Substitutions in an antibody Fv against ribosomal protein bS20

The target was small ribosomal subunit protein bS20 from the Patescibacteria group.

Target sequence: MPIKPAAFKALRQTKKRTARNTKIRSDLEALVRRVRKTAGSDAAKAADWFRQTVKAIDRAVQRGVLKKNTAARTKSRLAKLIKSAAKR

Starting Fv: VH: QVQLVQSGAEVKKPGASVKVSCKASGYTFTNYYMNWVRQAPRQGLEWMGMIRPGDGNTRYAQKFKDRVTMTRDTSTSTVYMELSSLRSEDTAVYYCARDDDDHDTIDGMDYWGQGTLVTVSS VL: DIVMTQTPLSLSVTPGQPASISCRSSESLLASLGWIDLYWYLHKPGQPPQLLIYLADIRASGVPDRFSGSGSGTDFTLKISRVEAEDVGVYYCMQAKQLPATFGGGTKVEIK

Predicted complex (target, then binder):
Amino acid sequence: MPIKPAAFKALRQTKKRTARNTKIRSDLEALVRRVRKTAGSDAAKAADWFRQTVKAIDRAVQRGVLKKNTAARTKSRLAKLIKSAAKR
Amino acid sequence: QVQLVQSGAEVKKPGASVKVSCKASGYTFTNYYMNWVRQAPRQGLEWMGMIRPGDGNTRYAQKFKDRVTMTRDTSTSTVYMELSSLRSEDTAVYYCARDDDDHDTIDGMDYWGQGTLVTVSS
Amino acid sequence: DIVMTQTPLSLSVTPGQPASISCRSSESLLASLGWIDLYWYLHKPGQPPQLLIYLADIRASGVPDRFSGSGSGTDFTLKISRVEAEDVGVYYCMQAKQLPATFGGGTKVEIK
């Protein structure tokens, strides 16, 4: 069945939105990974990455890319990790 | 220092109920979920459910949903687990174990109570 | 429910030698933002269980660095680089990606 002009435009816009959201989630994963990897070797750098990651998480929640509960859980996990590494 | 102290061992008949307490100290009681995990003789660990002490919200494993009730008393920083309609297979050591308070998630149970042996015999 | 399968069921180790415990999940444990909701516990005789590793590869506070966790997806490993007498007990993996949380069947580690 041929796609009507309006349906074709809606499909194109959905693809662009999906790609942007995928990149935002991928960038967040990279930031989370950075905090995890630096926490064991460089506490000051890990704290800086943690602050940057919290900001990115909050922006992602505001844009509707990340759910509030997922964001809160991730911040808590990263904060515990930073706190544990600093005590070493 | 985080500490979880459970009530003492119990012996029950089939069909009865048991209520185990777990008193928390050394941390902000309402900031962490409390889990209940049991271990039957010569068997592994089995998660039963969890309670959020701040509002009393609970999640139960389906296996126990109709027989388990978890409650808390924030004034004494104590959680309770009640298991009804006891059967011999409910004979186990029951543990409370602390976890994250905010969400329907488990982040690892970092502090455990000493365990409460419940024996169900006819 | 996610089924967790541990191997071996028991392990007898000469002191000072390495040990390796395998855990396999029936579904991927990869969660949002790259987290892996896999945990390891040690249940020593006469003590409550204790958390060793959380989120697949992060040692819990106070756990010696001879313990390490690894793996992704559905296959996970706990390694003890040099087994000591105090490491005796039953090791359990646990998934927390979905409720109910489920444990592996356990691996008993003994010194021979």
């Amino acid at each position: 069945m041929p796609i009507k002009p309006a349906a074709f435009k809606a499909l194109r816009q959905t693809k662009k939105r999906t790609a942007r959201n995928t990149k935002i989630r991928s960038d967040l994963e990279a930031l989370v990974r950075r905090v995890r990897k630096t926490a064991g070797s460089d506490a000051a750098k890990a704290a800086d990455w943690f602050r940057q990651t919290v900001k990115a998480i909050d922006r992602a929640v505001q844009r509707g890319v990340l759910k509030k509960n997922t964001a809160a859980r991730t911040k808590s996990r990263l904060a515990k990790l930073i706190k544990s590494a600093a005590k070493r | 220092q985080v500490q979880l102290v459970q009530s003492g061992a119990e012996v029950k008949k089939p069909g009865a109920s048991v209520k185990v307490s777990c008193k928390a100290s050394g941390y902000t009681f309402t900031n962490y979920y409390m889990n209940w995990v049991r271990q039957a003789p010569r068997q592994g660990l089995e998660w039963m459910g969890m309670i959020r002490p701040g509002d009393g919200n609970t999640r139960y494993a389906q296996k126990f949903k109709d027989r388990v009730t978890m409650t808390r008393d924030t004034s004494t920083s104590t959680v309770y687990m009640e298991l009804s309609s006891l059967r011999s297979e409910d004979t186990a050591v029951y543990y409370c174990a602390r976890d994250d308070d905010d969400h329907d998630t488990i982040d690892g149970m970092d502090y455990w109570g000493q365990g409460t042996l419940v024996t169900v015999s006819s | 429910d996610i089924v967790m399968t541990q191997t071996p069921l028991s392990l007898s180790v000469t002191p000072g030698q390495p040990a390796s415990i395998s855990c396999r999940s029936s579904e991927s444990l990869l969660a949002s933002l790259g987290w892996i909701d896999l945990y390891w516990y040690l249940h020593k005789p006469g003590q409550p269980p204790q958390l060793l590793i959380y989120l697949a590869d992060i040692r819990a506070s106070g756990v010696p660095d001879r313990f390490s966790g690894s793996g992704s997806g559905t296959d996970f490993t706990l390694k003890i680089s040099r087994v000591e007498a105090e490491d005796v007990g039953v090791y359990y993996c646990m998934q927390a990606k979905q409720l109910p949380a489920t444990f592996g069947g356990g691996t008993k580690v003994e010194i021979k």

All structures and binding outcomes here were computed predictions, with no experimental support.

Step 1. Following H:His103Ile and L:Trp35Glu, the complex showed greatly impaired predicted binding relative to the starting Fv, which remained the reference. (H: and L: mark the heavy and light chains, target residues have no prefix, and each chain is numbered sequentially.) H:His103 in CDR-H3 had rested against Asn69, Ala72 and Arg73. L:Trp35 in CDR-L1 had lain among Val32, Arg36, Thr74, Arg77 and Leu78, hydrogen-bonding to Thr74. The variant could not be placed reliably. Glutamate probably suited that partly nonpolar site poorly, but neither substitution was isolated.

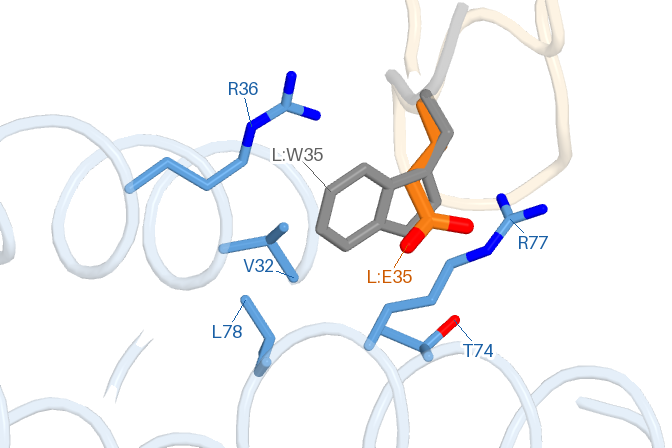
L:Trp35Glu near Val32, Arg36, Thr74, Arg77 and Leu78, with the old side chain gray, the new one orange and target residues blue. In every panel, a dashed line is a polar contact in that particular model; the text follows the consensus of the predictions, so the two can differ.

Step 2. After H:Asp107Glu and L:Trp35Tyr, the binder showed a large loss in predicted affinity. H:Asp107 in CDR-H3 had formed a salt bridge with Arg77. Although charge and aromatic character were preserved, no dependable binding geometry emerged. Tyrosine may have failed to reproduce the indole's shape and hydrogen bond, though the longer acid could also have contributed.

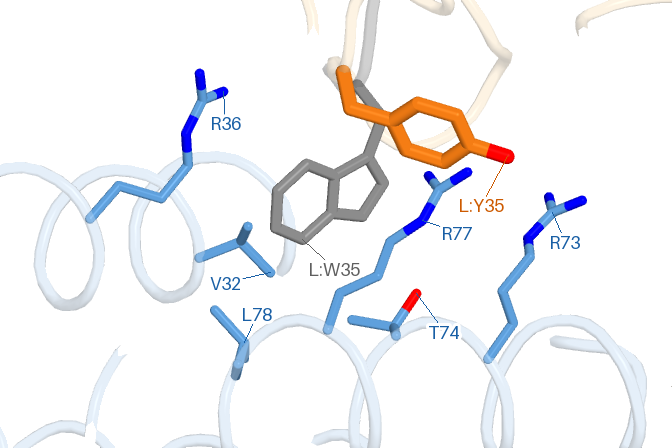
L:Trp35Tyr, overlaid on the reference pose, near Val32, Arg36, Thr74 and Leu78.

Step 3. Predicted affinity for the variant with H:Asp107Gly and L:Tyr39Gln stayed about the same, and the reference was retained. Both the H:Asp107 salt bridge and the glancing contact of L:Tyr39, in CDR-L1, with Arg77 disappeared, and neither replacement touched the target consistently. These interactions appeared dispensable, perhaps because L:Asp37 also paired with Arg77.

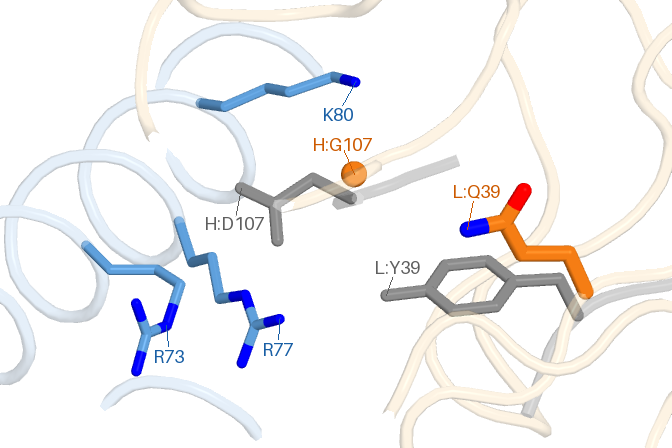
H:Asp107Gly and L:Tyr39Gln near Arg73, Arg77 and Lys80.

Step 4. For predicted binding, L:Leu33His with L:Gly34Asn was very harmful. In CDR-L1, L:Leu33 had nestled among Leu28, Glu29, Val32, Leu66 and Thr74, while L:Gly34 only grazed Glu29 and Arg36. The variant's position on the target was uncertain. A polar imidazole plausibly matched the largely hydrophobic patch poorly, although this step could not separate the two effects.

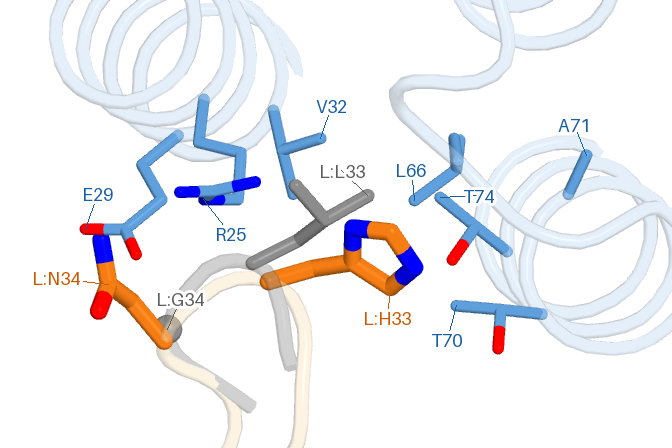
L:Leu33His and L:Gly34Asn, overlaid on the reference pose, near Glu29, Val32, Leu66 and Thr74.

Step 5. Following H:His103Asp and L:Leu33Phe, the complex showed severely impaired predicted binding and could not be modelled with confidence. Phenylalanine preserved hydrophobicity, but its rigid ring may have been too bulky for the leucine's site. Placing a charge where H:His103 had met Asn69 and Ala72 was another possible cause.

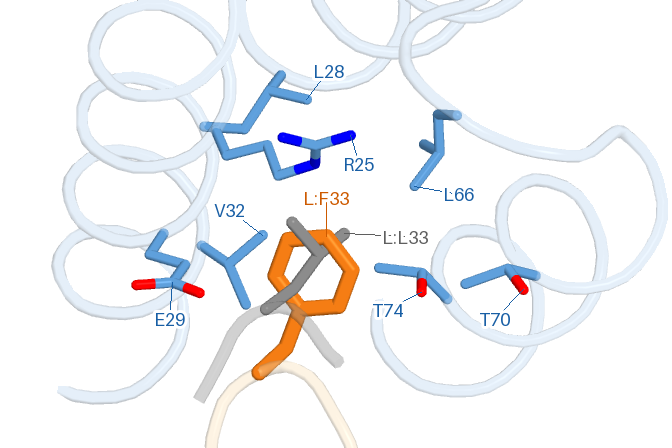
L:Leu33Phe near Leu28, Val32, Leu66 and Thr74.

Step 6. After H:Asp99Ser, the binder showed a gain in predicted affinity and became the reference. Neither residue at this CDR-H3 position contacted the target steadily. Further along the loop, however, H:Asp102 gained packing against Arg73 and a salt bridge with Arg77, and H:Asp104 gained a hydrogen bond to Asn69, while H:His103 lost its packing against Arg73. Removing a charge from this acid-rich loop may have let it settle differently.

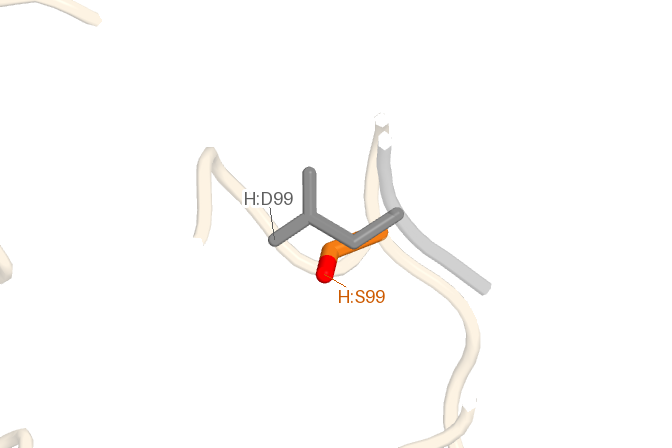
H:Asp99Ser, with no target residue close enough to be drawn.

Step 7. Predicted affinity for the H:Asp102Ser variant went down sharply. The aspartate had formed salt bridges with Arg73 and Arg77, along with a backbone hydrogen bond to Arg73. With serine, no reliable complex was obtained, suggesting that this reference depended on the negative charge beside those arginines.

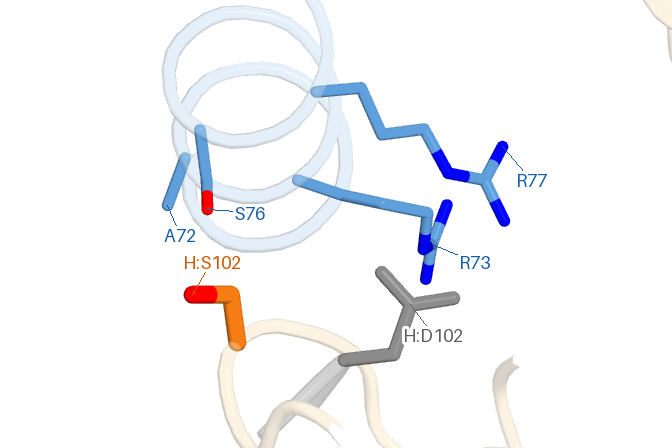
H:Asp102Ser, overlaid on the reference pose, near Ala72, Arg73, Ser76 and Arg77.

Step 8. For predicted binding, L:Ser32Pro with L:Gly34Asn was beneficial, and both entered the reference. L:Asn34 packed against Glu29, which glycine had only brushed, while L:Pro32 kept the serine's faint contact with Thr70. The added packing, a stiffer CDR-L1, or both could have been responsible. The acceptance of asparagine also pointed to L:Leu33His as the likelier problem in step 4.

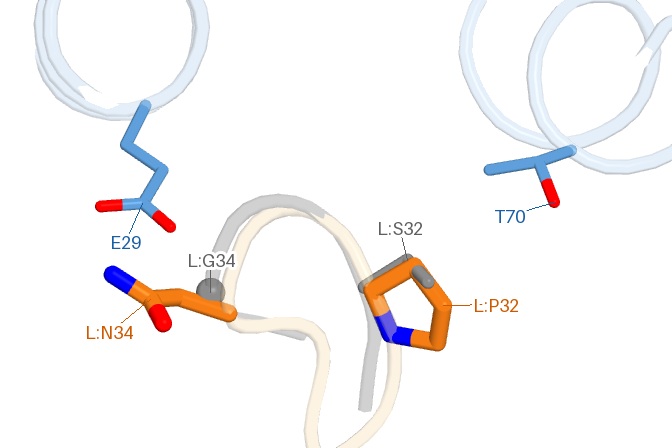
L:Gly34Asn and L:Ser32Pro near Glu29 and Thr70.

Step 9. Following H:His103Trp and L:Pro32Asn, the complex showed greatly impaired predicted binding. The histidine had lain against Asn69 and Ala72, and the proline beside Thr70, but the new contacts could not be assigned reliably. Tryptophan may have crowded the target helix, or losing proline may have loosened CDR-L1.

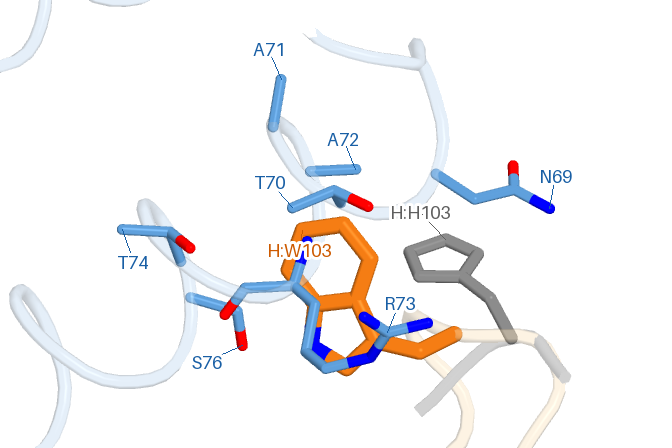
H:His103Trp, overlaid on the reference pose, near Asn69, Ala72 and Arg73.

Step 10. After L:Trp35Phe, the binder showed a large loss in predicted affinity and had no well-defined placement. Phenylalanine offered less surface to the site between Val32 and Leu78 and could not hydrogen-bond to Thr74. This single substitution isolated the tryptophan's importance and suggested, in line with step 2, that an aromatic ring alone was insufficient.

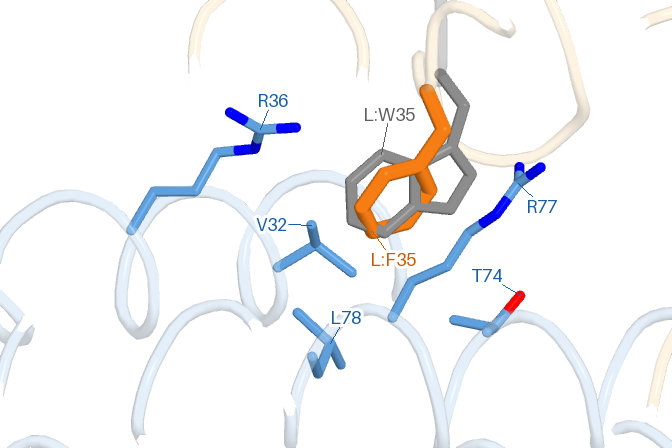
L:Trp35Phe near Val32, Arg36, Thr74, Arg77 and Leu78.

Step 11. Predicted affinity for the variant with H:Asp102Tyr and L:Leu55Asp fell steeply. H:Tyr102 lay against Ala72 and Arg73 and hydrogen-bonded to the Arg73 backbone, but the aspartate's salt bridges were gone. H:Asp104 also lost its bridge to Arg73, and H:His103 its contact with Ala72. In CDR-L2, L:Asp55 exchanged the leucine's packing against Arg77 for salt bridges with Arg36 and Arg77, while L:Asp37, L:Tyr39 and L:Ile58 gained arginine contacts. These gains apparently did not offset the losses.

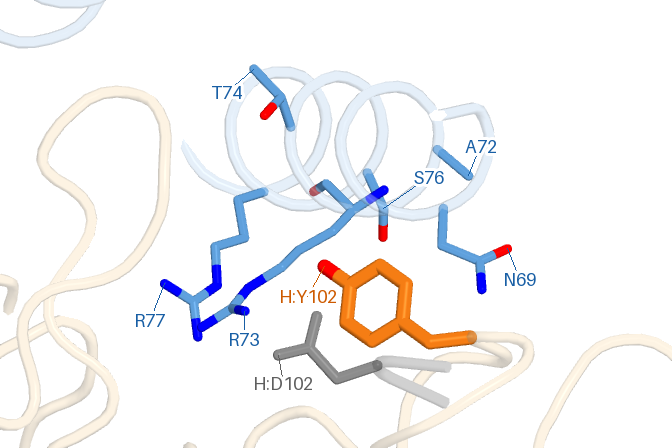
H:Asp102Tyr near Ala72, Arg73, Ser76 and Arg77.

Step 12. For predicted binding, H:His103Gln was inconsequential, and histidine was retained. Glutamine only skimmed Asn69, whereas histidine had packed against both Asn69 and Ala72. That packing therefore seemed to contribute little, though other replacements were not necessarily harmless.

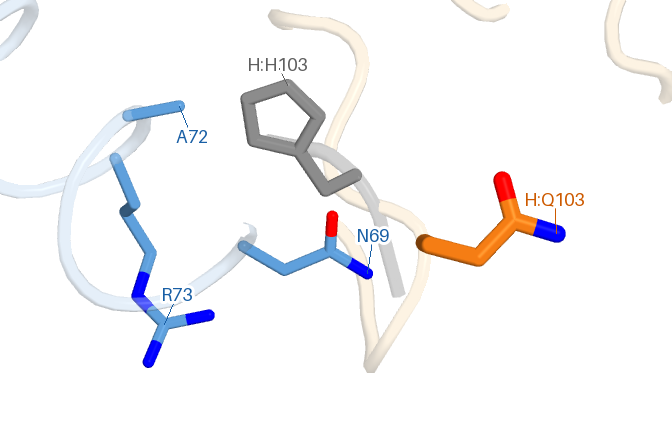
H:His103Gln near Asn69, Ala72 and Arg73.

Step 13. Following H:Asp102Tyr and H:Asp107Glu, the complex showed impaired predicted binding. H:Glu107 formed salt bridges with Arg73 and Arg77, where the shorter aspartate had only grazed Arg77 and Lys80. However, H:Tyr102 made no lasting contact, H:His103 left Ala72, and H:Asp104 lost its bonds to Asn69 and Arg73. A looser fit across CDR-H3 probably outweighed the new bridges.

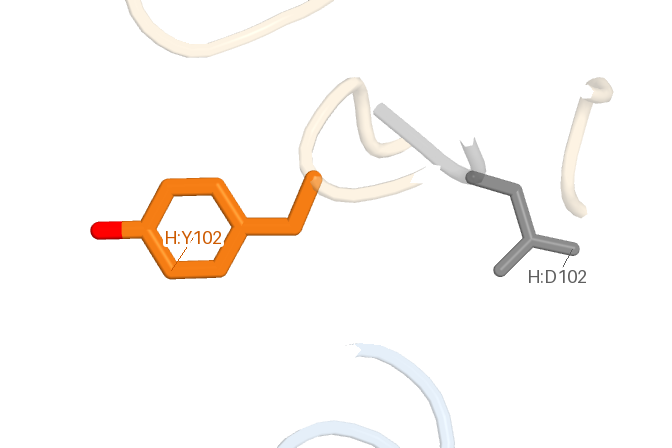
H:Asp102Tyr, with the reference binder overlaid on the new pose and no target residue close enough to be drawn.

Step 14. After H:Asp102Ser and L:Asp37Glu, the binder showed a gain in predicted affinity and became the reference. H:Ser102 kept only the backbone hydrogen bond to Arg73, H:Asp104 lost its bond to Asn69, and L:Glu37 in CDR-L1 preserved the salt bridge with Arg77. These contacts did not explain the gain. The contrast with step 7 suggested that the longer L:Glu37, or the substitutions from step 8, had made the charge of H:Asp102 unnecessary.

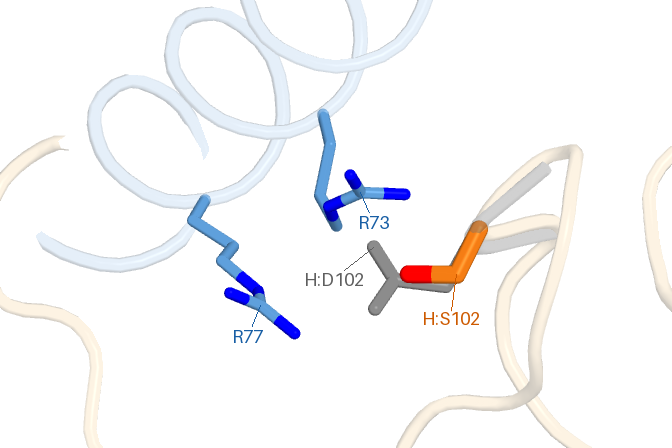
H:Asp102Ser near Arg73 and Arg77.

Step 15. Predicted affinity for the L:Ile58Leu variant stayed about the same, so the reference stood. This CDR-L2 isoleucine had made marginal contact with Arg36 and Leu81, and leucine made none that persisted, consistent with a peripheral position.

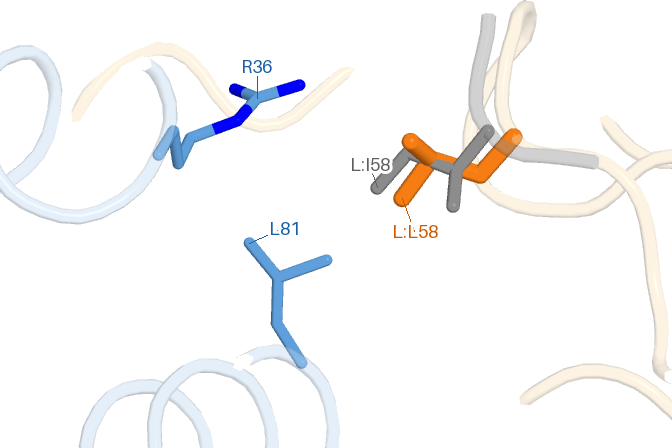
L:Ile58Leu near Arg36 and Leu81.

Step 16. For predicted binding, H:Ser102Asp with L:Pro32Gln was harmful. H:Asp102 leaned on Arg73 without the serine's backbone hydrogen bond or its own earlier salt bridges. L:Gln32 kept the proline's packing against Thr70 and added a hydrogen bond to it, and H:Asp104 regained its bond to Asn69. An unpaired charge or a more flexible CDR-L1 may have cost more than these bonds returned.

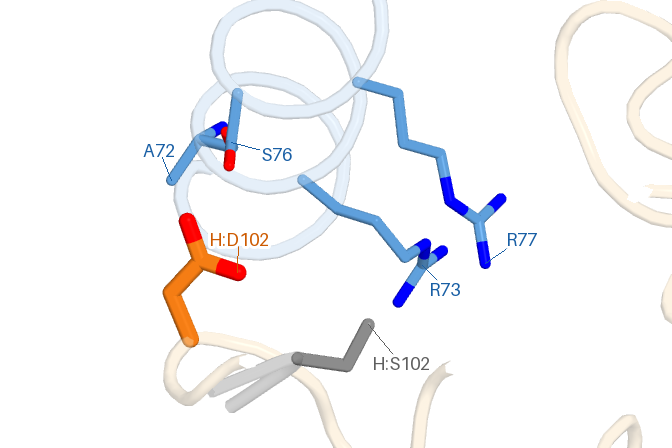
H:Ser102Asp near Ala72, Arg73, Ser76 and Arg77.

The best design was the reference from step 14, carrying H:Asp99Ser, H:Asp102Ser, L:Ser32Pro, L:Gly34Asn and L:Asp37Glu. Its interface was modelled with confidence, and its predicted binding was far better than that of the starting Fv.

Final Fv: VH: QVQLVQSGAEVKKPGASVKVSCKASGYTFTNYYMNWVRQAPRQGLEWMGMIRPGDGNTRYAQKFKDRVTMTRDTSTSTVYMELSSLRSEDTAVYYCARSDDSHDTIDGMDYWGQGTLVTVSS VL: DIVMTQTPLSLSVTPGQPASISCRSSESLLAPLNWIELYWYLHKPGQPPQLLIYLADIRASGVPDRFSGSGSGTDFTLKISRVEAEDVGVYYCMQAKQLPATFGGGTKVEIK

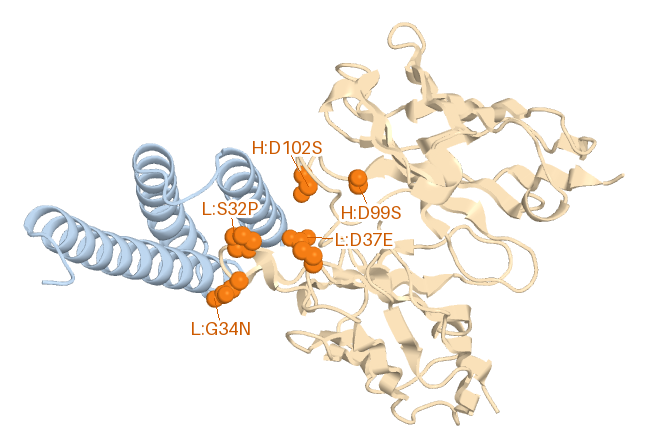
The final complex, with the target pale blue, the binder pale orange and side chains that differ from the start as orange spheres.

Overall, the predictions favored a hydrophobic CDR-L1 anchor on the target's helices, bordered by acidic side chains. L:Trp35 supplied a broad ring and a hydrogen bond to Thr74, and L:Leu33 an aliphatic fit against Leu28 and Leu66, supported by L:Pro32 on Thr70 and L:Asn34 on Glu29. Around them, L:Glu37 and H:Asp107 paired with Arg77, L:Asp57 with Arg36, H:Asp104 with Arg73 and H:Asp100 with Lys80, while L:Leu55 packed against Arg77. More acid was not always favored: small, neutral H:Ser99 was preferred, as was H:Ser102 in the final context. The predictions argued most clearly against replacing L:Trp35 and, from paired substitutions only, against rings in place of L:Leu33, tyrosine at H:102 and the loss of L:Pro32.